Side-chain swaps in an antibody Fv against acetolactate synthase from Candidatus Cloacimonadota

Target sequence: MVYKIVLVKIDQRSTEATKVQGILTKYGCNIRVRLGLHEVSNEFCANDGLLVLEVQGEQNILENMISELNALEYVQVRLIEM

Starting Fv: VH: QVQLVQSGAEVKKPGASVKVSCETSGYNIALFYMSWVRQAPGHGLEWMGWIYPAKGKINYAQKLQGRVTMTTDTSTSTAYMELRSLRSDDTAVYYCARFTVVTDALDYWGQGTLVTVSS VL: DIQMTQSPSSVSASVGDRVTITCRASQGISNYLAWFQHKPGKAPKLLIYAASRLQSGVPSRFSGSGSGTDFTLTISSLQPEDFATYYCQQSYSDSWTFGQGTRLEIK

The predicted pose of the binder on its target:
Amino acid sequence: MVYKIVLVKIDQRSTEATKVQGILTKYGCNIRVRLGLHEVSNEFCANDGLLVLEVQGEQNILENMISELNALEYVQVRLIEM
Amino acid sequence: QVQLVQSGAEVKKPGASVKVSCETSGYNIALFYMSWVRQAPGHGLEWMGWIYPAKGKINYAQKLQGRVTMTTDTSTSTAYMELRSLRSDDTAVYYCARFTVVTDALDYWGQGTLVTVSS
Amino acid sequence: DIQMTQSPSSVSASVGDRVTITCRASQGISNYLAWFQHKPGKAPKLLIYAASRLQSGVPSRFSGSGSGTDFTLTISSLQPEDFATYYCQQSYSDSWTFGQGTRLEIK
């Protein structure tokens, strides 16, 4: 069994949080697990963070999801297979 | 299925310009990098540049800076590479190729377009 | 730009041989290294990405290794269809430079 992990790094300069959530909703059936990491001292107004997504589905669908996320300003995405 | 289909071979005189097209299907051209690569006879592959329509970003090889323009038309899913002030050493096969951040590699390639520059 | 230097420039080998081609980057590129096969009259074909990952549809006799600056492509048992020129390419920087190529000739 191969786990597919998508790391979504959101830079502090990003204003794209609503678009990120929209993309995650669009691909909701492809996301098995979602974990958000941010500093404890950040209230809910922090612009930076790391999302860890375990994903599933056809390769072309996952490519589209990753490419949509990576197209956002100050958002960087990486796929890791384990 | 992803396809990249390029325009046909061209014969040009020195000093002219050429514009090669790369029509894509099977994916959203706006969300992926497109790169252009050429190979002159007897030489290796030479990276020419890339365009990333989603972020409006372009990067050209230093050697070609000032002579090359890369564009996309998302309404027709087509990428273009224009090379100006042609000289005989621009004779080459020109390729378009898609880059994906999933692999960080050029995974799909066009069939190539031969551009011959001769007087 | 990051220079990519391949070795050897050409190699002559027989069917069934193990062939190793190396690629050296002028600075660290982590695992942002791909290998391509290029045959006359055809588009280049992606073989290996992320230094060691086999592209879908590529025979398992192809393998890649390395990280940082030193990388290798290995063909474990050379087949007649493997006659081609092989290129490495880095995508670590914004300038996606290729190595100069290694021509593989079948004896």

The site centres on a helical stretch of the target from Gln59 to Ala71, with strand residues Val75, Arg78, Leu79 and Glu81 nearby. Binder residues are marked HC (heavy chain) or LC (light chain), and unmarked residues are the target's. Numbering is sequential along each chain.

At the start, HC Leu31, HC Phe32 and HC Ala54 rest against Glu68, Ser67 and Ala71, respectively, while HC Tyr52 and HC Lys55 hydrogen-bond to the Asn70 backbone. In CDR-H3, HC Arg98 forms a salt bridge with Glu63. The light chain reaches Arg78 and Glu81. All structures, and all verdicts on whether a swap strengthens, weakens or maintains binding, are computed rather than measured.

1. HC F32M/Y52T is predicted to be deleterious relative to the starting design. It removes two aromatic side chains, HC Phe32 against Ser67 and HC Tyr52 at the Asn70 backbone. Threonine is probably too short to keep that hydrogen bond, but the variant cannot be placed reliably on the target, and neither swap is isolated.

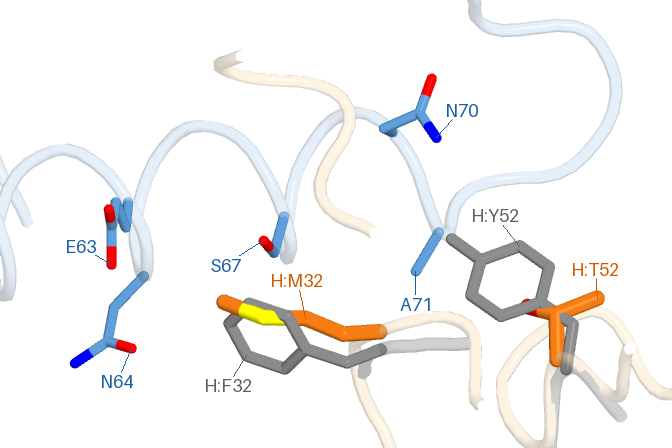
HC F32M/Y52T, with old side chains in gray, new ones in orange and target residues, including Ser67 and Asn70, in blue. Throughout, dashed lines are the polar contacts of just the one model drawn; the text goes by what most predictions agree on, which may be fewer bonds.

2. With HC F32M/V101D and LC Y49N, computed binding goes down sharply. Beforehand, HC Phe32 meets Ser67, HC Val101 meets Asn70, and framework residue LC Tyr49 grazes Glu81. No dependable complex emerges afterwards. Burying a carboxylate where valine lay against the helix is one plausible cost.

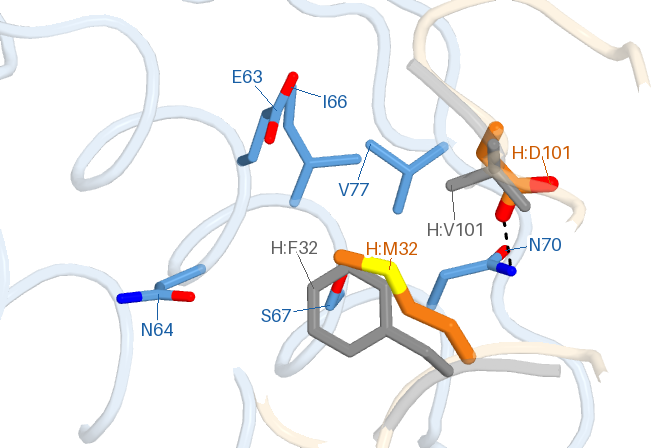
HC F32M/V101D near target Ile66, Ser67 and Asn70.

3. HC A54W is expected to reduce affinity greatly. The methyl group of HC Ala54, in CDR-H2, sits against Ala71. The tryptophan variant has no trustworthy binding geometry, which suggests that an indole is too large for this close approach.

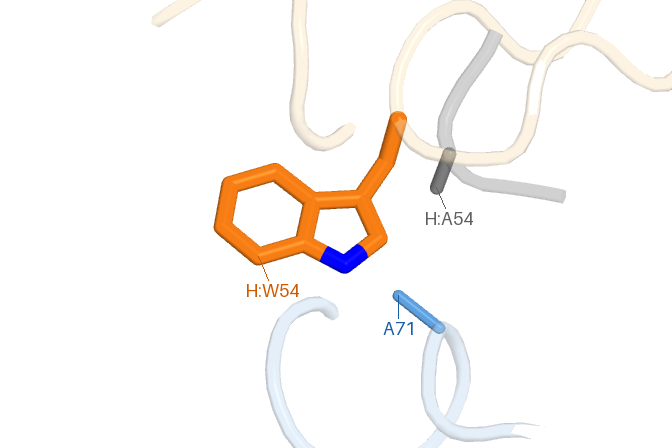
HC A54W beside target Ala71.

4. HC L31I/D104Y is predicted to be beneficial and becomes the current lead. In CDR-H1, HC Ile31 covers Ser67, Glu68 and Ala71, where leucine engaged only Glu68. HC Asp104 had no stable partner, and its tyrosine replacement just brushes Val77. LC Arg53 loses its hydrogen bond to the Glu81 backbone. A better fit of the β-branched isoleucine may explain the gain, as may removing a negative charge near an acidic surface.

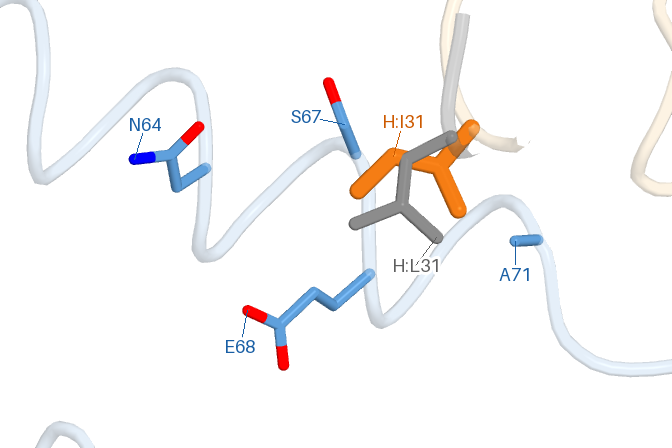
HC L31I with target Ser67, Glu68 and Ala71.

5. The HC T100Y variant is expected to be a much weaker binder than the current lead. HC Thr100, in CDR-H3, only skims Ser67, but light contact need not mean spare room. The ring may crowd the helix or distort the loop, although the modelled complex is too uncertain to show either.

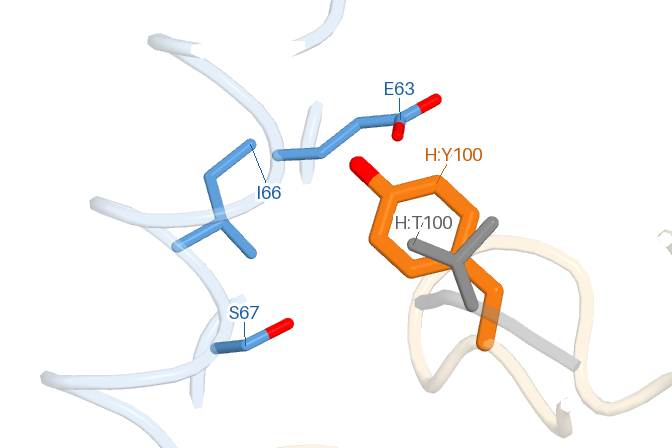
HC T100Y near target Glu63, Ile66 and Ser67.

6. Computed binding goes down when HC I31L/A54S is combined with LC Y32P. HC Leu31 retreats to Glu68 alone, while HC Ser54 keeps the contact with Ala71. LC Pro32 cannot replace the tyrosine's hydrogen bond to Arg78. Either loss could contribute.

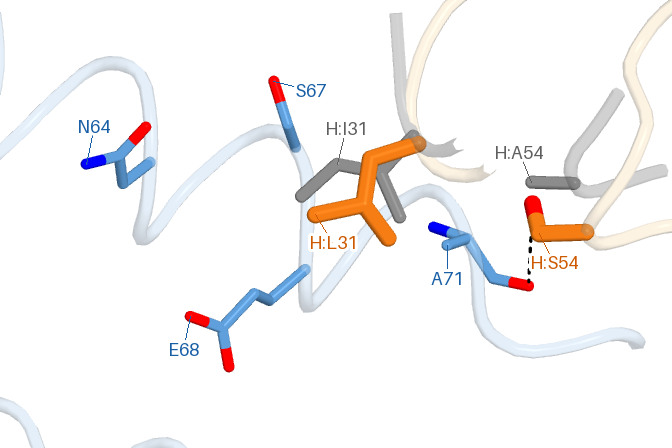
HC I31L/A54S with target Ser67, Glu68 and Ala71.

7. HC T100S is predicted to be neutral, and the current lead stands. A marginal contact with Ser67 gives way to an equally marginal one with Glu63, so the threonine methyl appears dispensable.

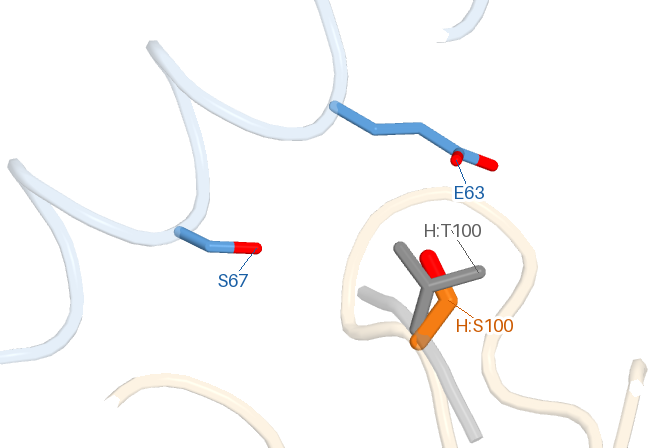
HC T100S near target Glu63 and Ser67.

8. HC F32T/R98Y is predicted to be strongly deleterious. In the current lead, HC Phe32 lies across Glu63 and Ser67, and HC Arg98 pairs with the Glu63 carboxylate. The new contacts cannot be assigned with confidence, but losing both the ring and the positive charge probably leaves this part of the helix poorly matched.

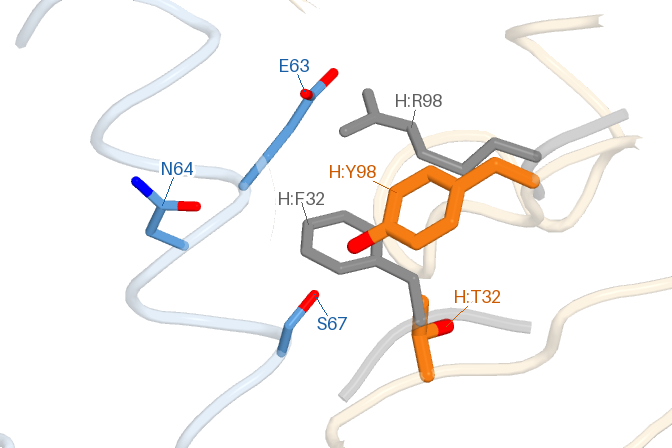
HC F32T/R98Y with target Glu63, Asn64 and Ser67.

9. HC V101L is expected to enhance affinity and is carried forward. Valine contacts Asn70, whereas the longer leucine also reaches Ile66, plausibly burying more of that hydrophobic side chain. Its CDR-H3 neighbour HC Val102 trades Ile66 for Gln59. Because the swap is made alone, the predicted gain can be assigned to it.

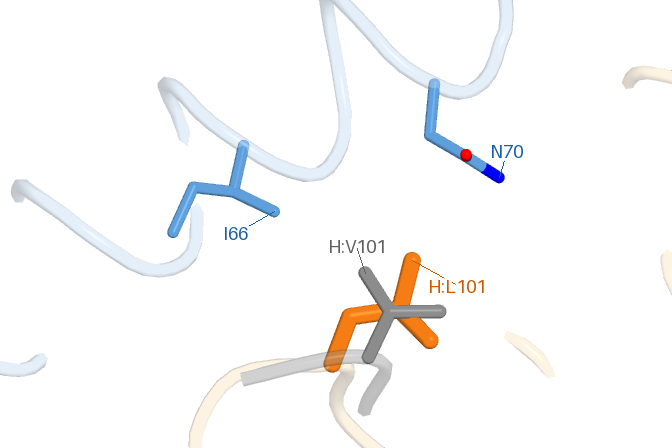
HC V101L beside target Ile66 and Asn70.

10. HC T100N/L101V is expected to give a weaker binder. HC Asn100 adds a hydrogen bond to Glu63, but HC Val101 makes only glancing contact with Ile66, Ser67 and Asn70. HC Val102 returns from Gln59 to Ile66, and HC Phe32 loses Glu63. The added bond apparently fails to offset the looser packing.

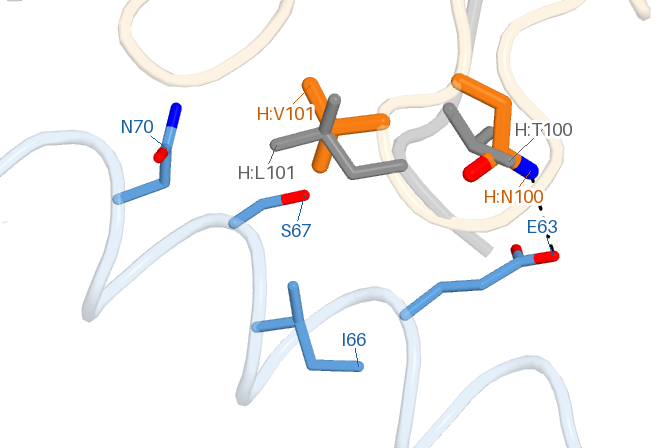
HC T100N/L101V with target Glu63, Ile66 and Asn70.

11. With HC I31F, computed binding goes down steeply. Phenylalanine still covers Ser67, Glu68 and Ala71, but HC Tyr52 loses its hydrogen bond to the Asn70 backbone. The larger ring may shift the helix relative to CDR-H2, preserving its own contacts at a neighbour's expense.

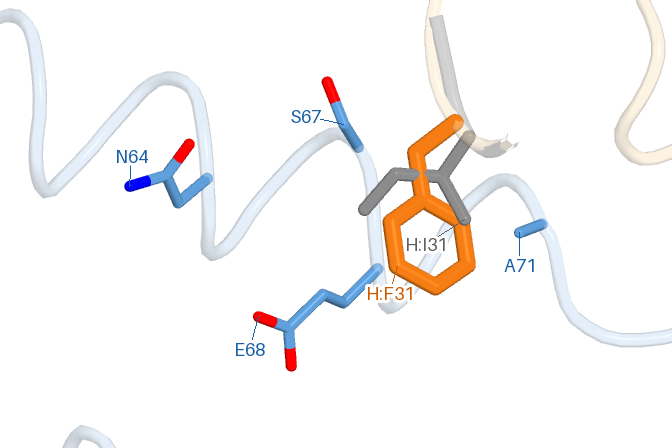
HC I31F near target Ser67, Glu68 and Ala71.

12. HC T100V leaves computed binding about the same and is not retained. Valine resembles threonine in shape and rests on Glu63 just as threonine does, suggesting that the hydroxyl adds little.

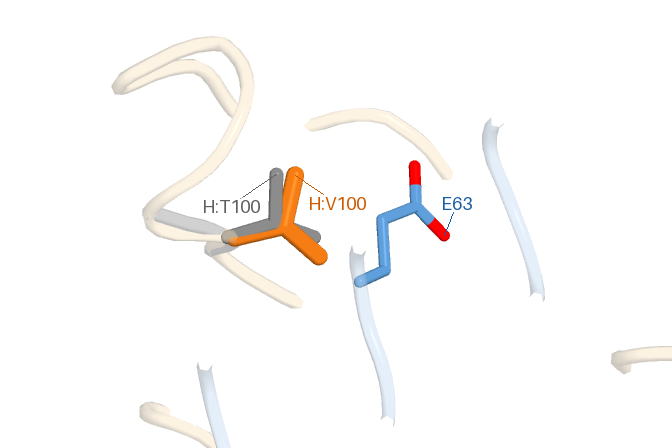
HC T100V beside target Glu63.

13. HC I31L with LC Y32G is expected to reduce affinity. Contact with Ser67, Glu68 and Ala71 becomes tenuous for HC Leu31, and the bond from HC Tyr52 to the Asn70 backbone disappears. LC Gly32 gives up a faint contact with Arg78. The pattern fits a preference for isoleucine, although glycine could also loosen CDR-L1.

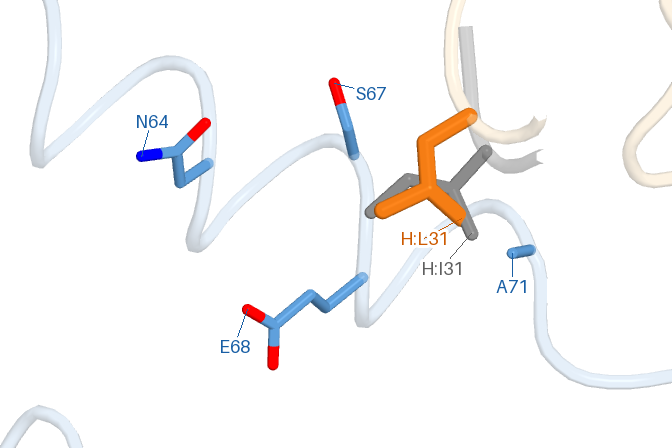
HC I31L with target Ser67, Glu68 and Ala71.

14. Computed binding goes up with HC I58T/T100S/D107A, which becomes the current lead. HC Ala107 makes no lasting contact but removes a carboxylate that sat close to Glu63. HC Ser100 stays against Glu63 and now hydrogen-bonds to it, and HC Val102 moves from Gln59 to Leu62. HC position 58 has no stable target contact before or after. Relief of charge repulsion is a likely explanation, since HC T100S alone is neutral in an earlier background, but HC D107A is not tested separately.

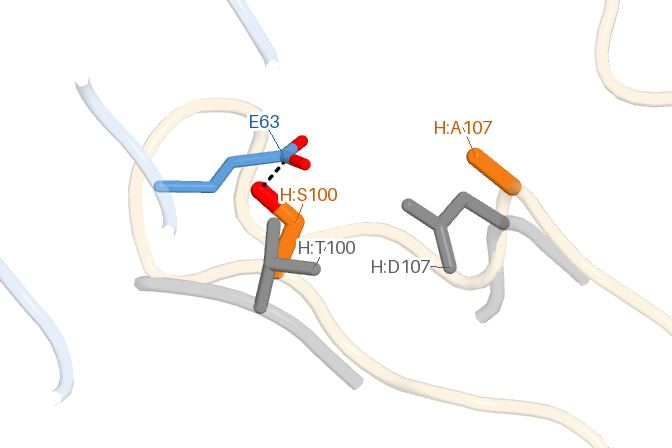
HC T100S/D107A around target Glu63.

15. HC T103N is predicted to be neutral and is not kept. Threonine grazes Gln59 and Glu63, whereas asparagine hydrogen-bonds to Gln59, which HC Val102 also regains. HC Tyr104 exchanges its bond to the Leu79 backbone for packing and a hydrogen bond at Arg78, and LC Arg53 leaves Val2. Gains and losses seem to cancel.

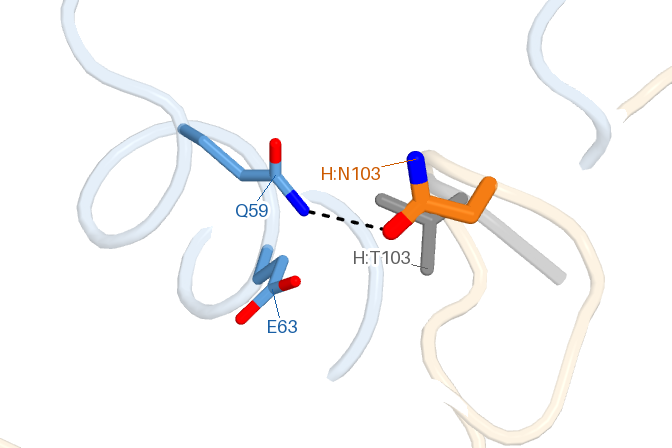
HC T103N near target Gln59 and Glu63.

16. HC Y108F is expected to leave affinity essentially unchanged, so the current lead stays. Either ring only brushes Glu63, and the hydroxyl appears unimportant at this end of CDR-H3.

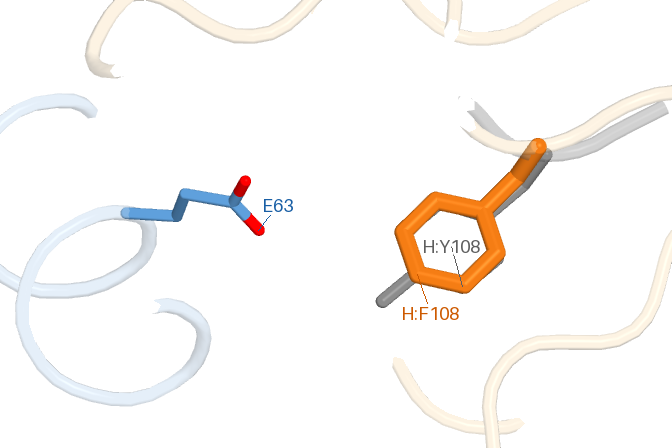
HC Y108F beside target Glu63.

17. Computed binding holds roughly level with HC A54V/S100G, which is not adopted. HC Val54 still fits against Ala71. HC Gly100 gives up serine's hold on Glu63, while the backbone of HC residues 101 to 103 gains hydrogen bonds to that glutamate. These may compensate for the lost serine bond, the lost HC Arg98 salt bridge and the lost bond between HC Lys55 and the Val75 backbone.

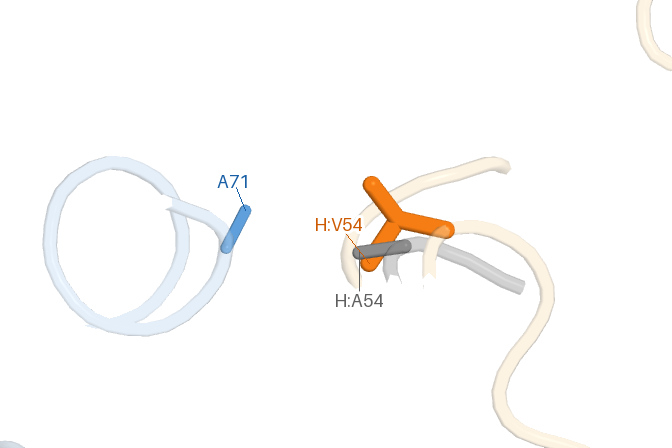
HC A54V beside target Ala71.

18. HC I31G/Y52F/Y108N is expected to be a far weaker binder. HC Gly31 scarcely reaches Ser67 and Ala71 and leaves Glu68 altogether. HC Phe52 lies against Asn70 but lacks the hydroxyl for tyrosine's hydrogen bonds, and HC Asn108 loses a slight contact with Glu63. New packing of HC Lys55 against Glu73 and HC Val102 against Gln59 apparently cannot make up for these losses.

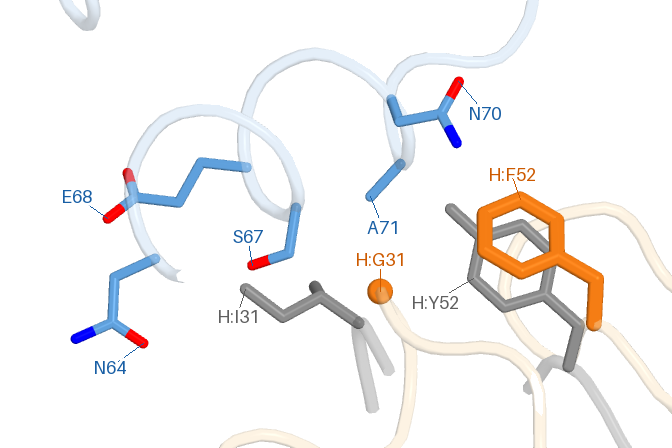
HC I31G/Y52F with target Ser67, Glu68, Asn70 and Ala71.

The best design overall is variant 14, which carries HC L31I/I58T/T100S/V101L/D104Y/D107A and an unchanged light chain. Its interface is modelled with confidence, and its predicted binding is far better than that of the starting design.

Final Fv: VH: QVQLVQSGAEVKKPGASVKVSCETSGYNIAIFYMSWVRQAPGHGLEWMGWIYPAKGKTNYAQKLQGRVTMTTDTSTSTAYMELRSLRSDDTAVYYCARFSLVTYALAYWGQGTLVTVSS VL: DIQMTQSPSSVSASVGDRVTITCRASQGISNYLAWFQHKPGKAPKLLIYAASRLQSGVPSRFSGSGSGTDFTLTISSLQPEDFATYYCQQSYSDSWTFGQGTRLEIK

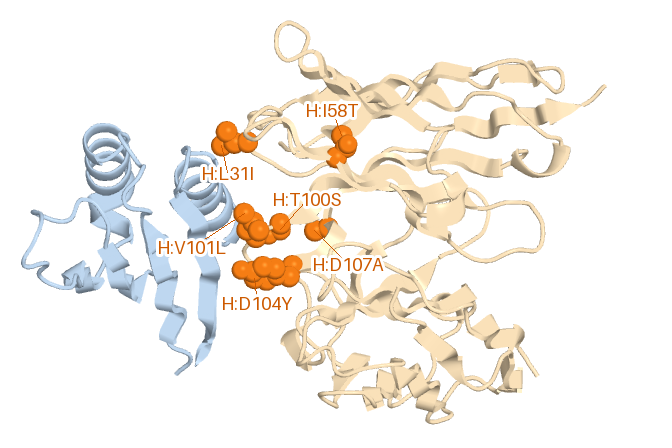
The final complex, with the target in pale blue, the binder in pale orange and side chains that differ from the start as orange spheres.

The predictions favor a binder that fits the helix closely and complements Glu63. Around Ser67 to Ala71, isoleucine is the preferred residue at HC 31, with a small side chain at HC 54. HC Phe32 covers Glu63 and Ser67, and HC Tyr52 and HC Lys55 supply hydrogen bonds at Asn70, although their individual contributions are not isolated. In CDR-H3, aliphatic side chains carry the packing: HC Leu101 against Ile66 and Asn70, and HC Val102 against Leu62, Glu63 and Leu79. HC Tyr104 bonds to the Leu79 backbone, and LC Arg53 pairs with Glu81.

Near Glu63, the favored arrangement is a positive HC Arg98, a compact residue at HC 100 and probably no acid at HC 107. The clearest things to avoid are bulky aromatics at HC 31, 54 and 100, each of which alone lowers computed binding sharply. Combinations that remove HC Phe32 or HC Tyr52, or shorten the side chain at HC 101 or make it acidic, are also predicted to bind less well.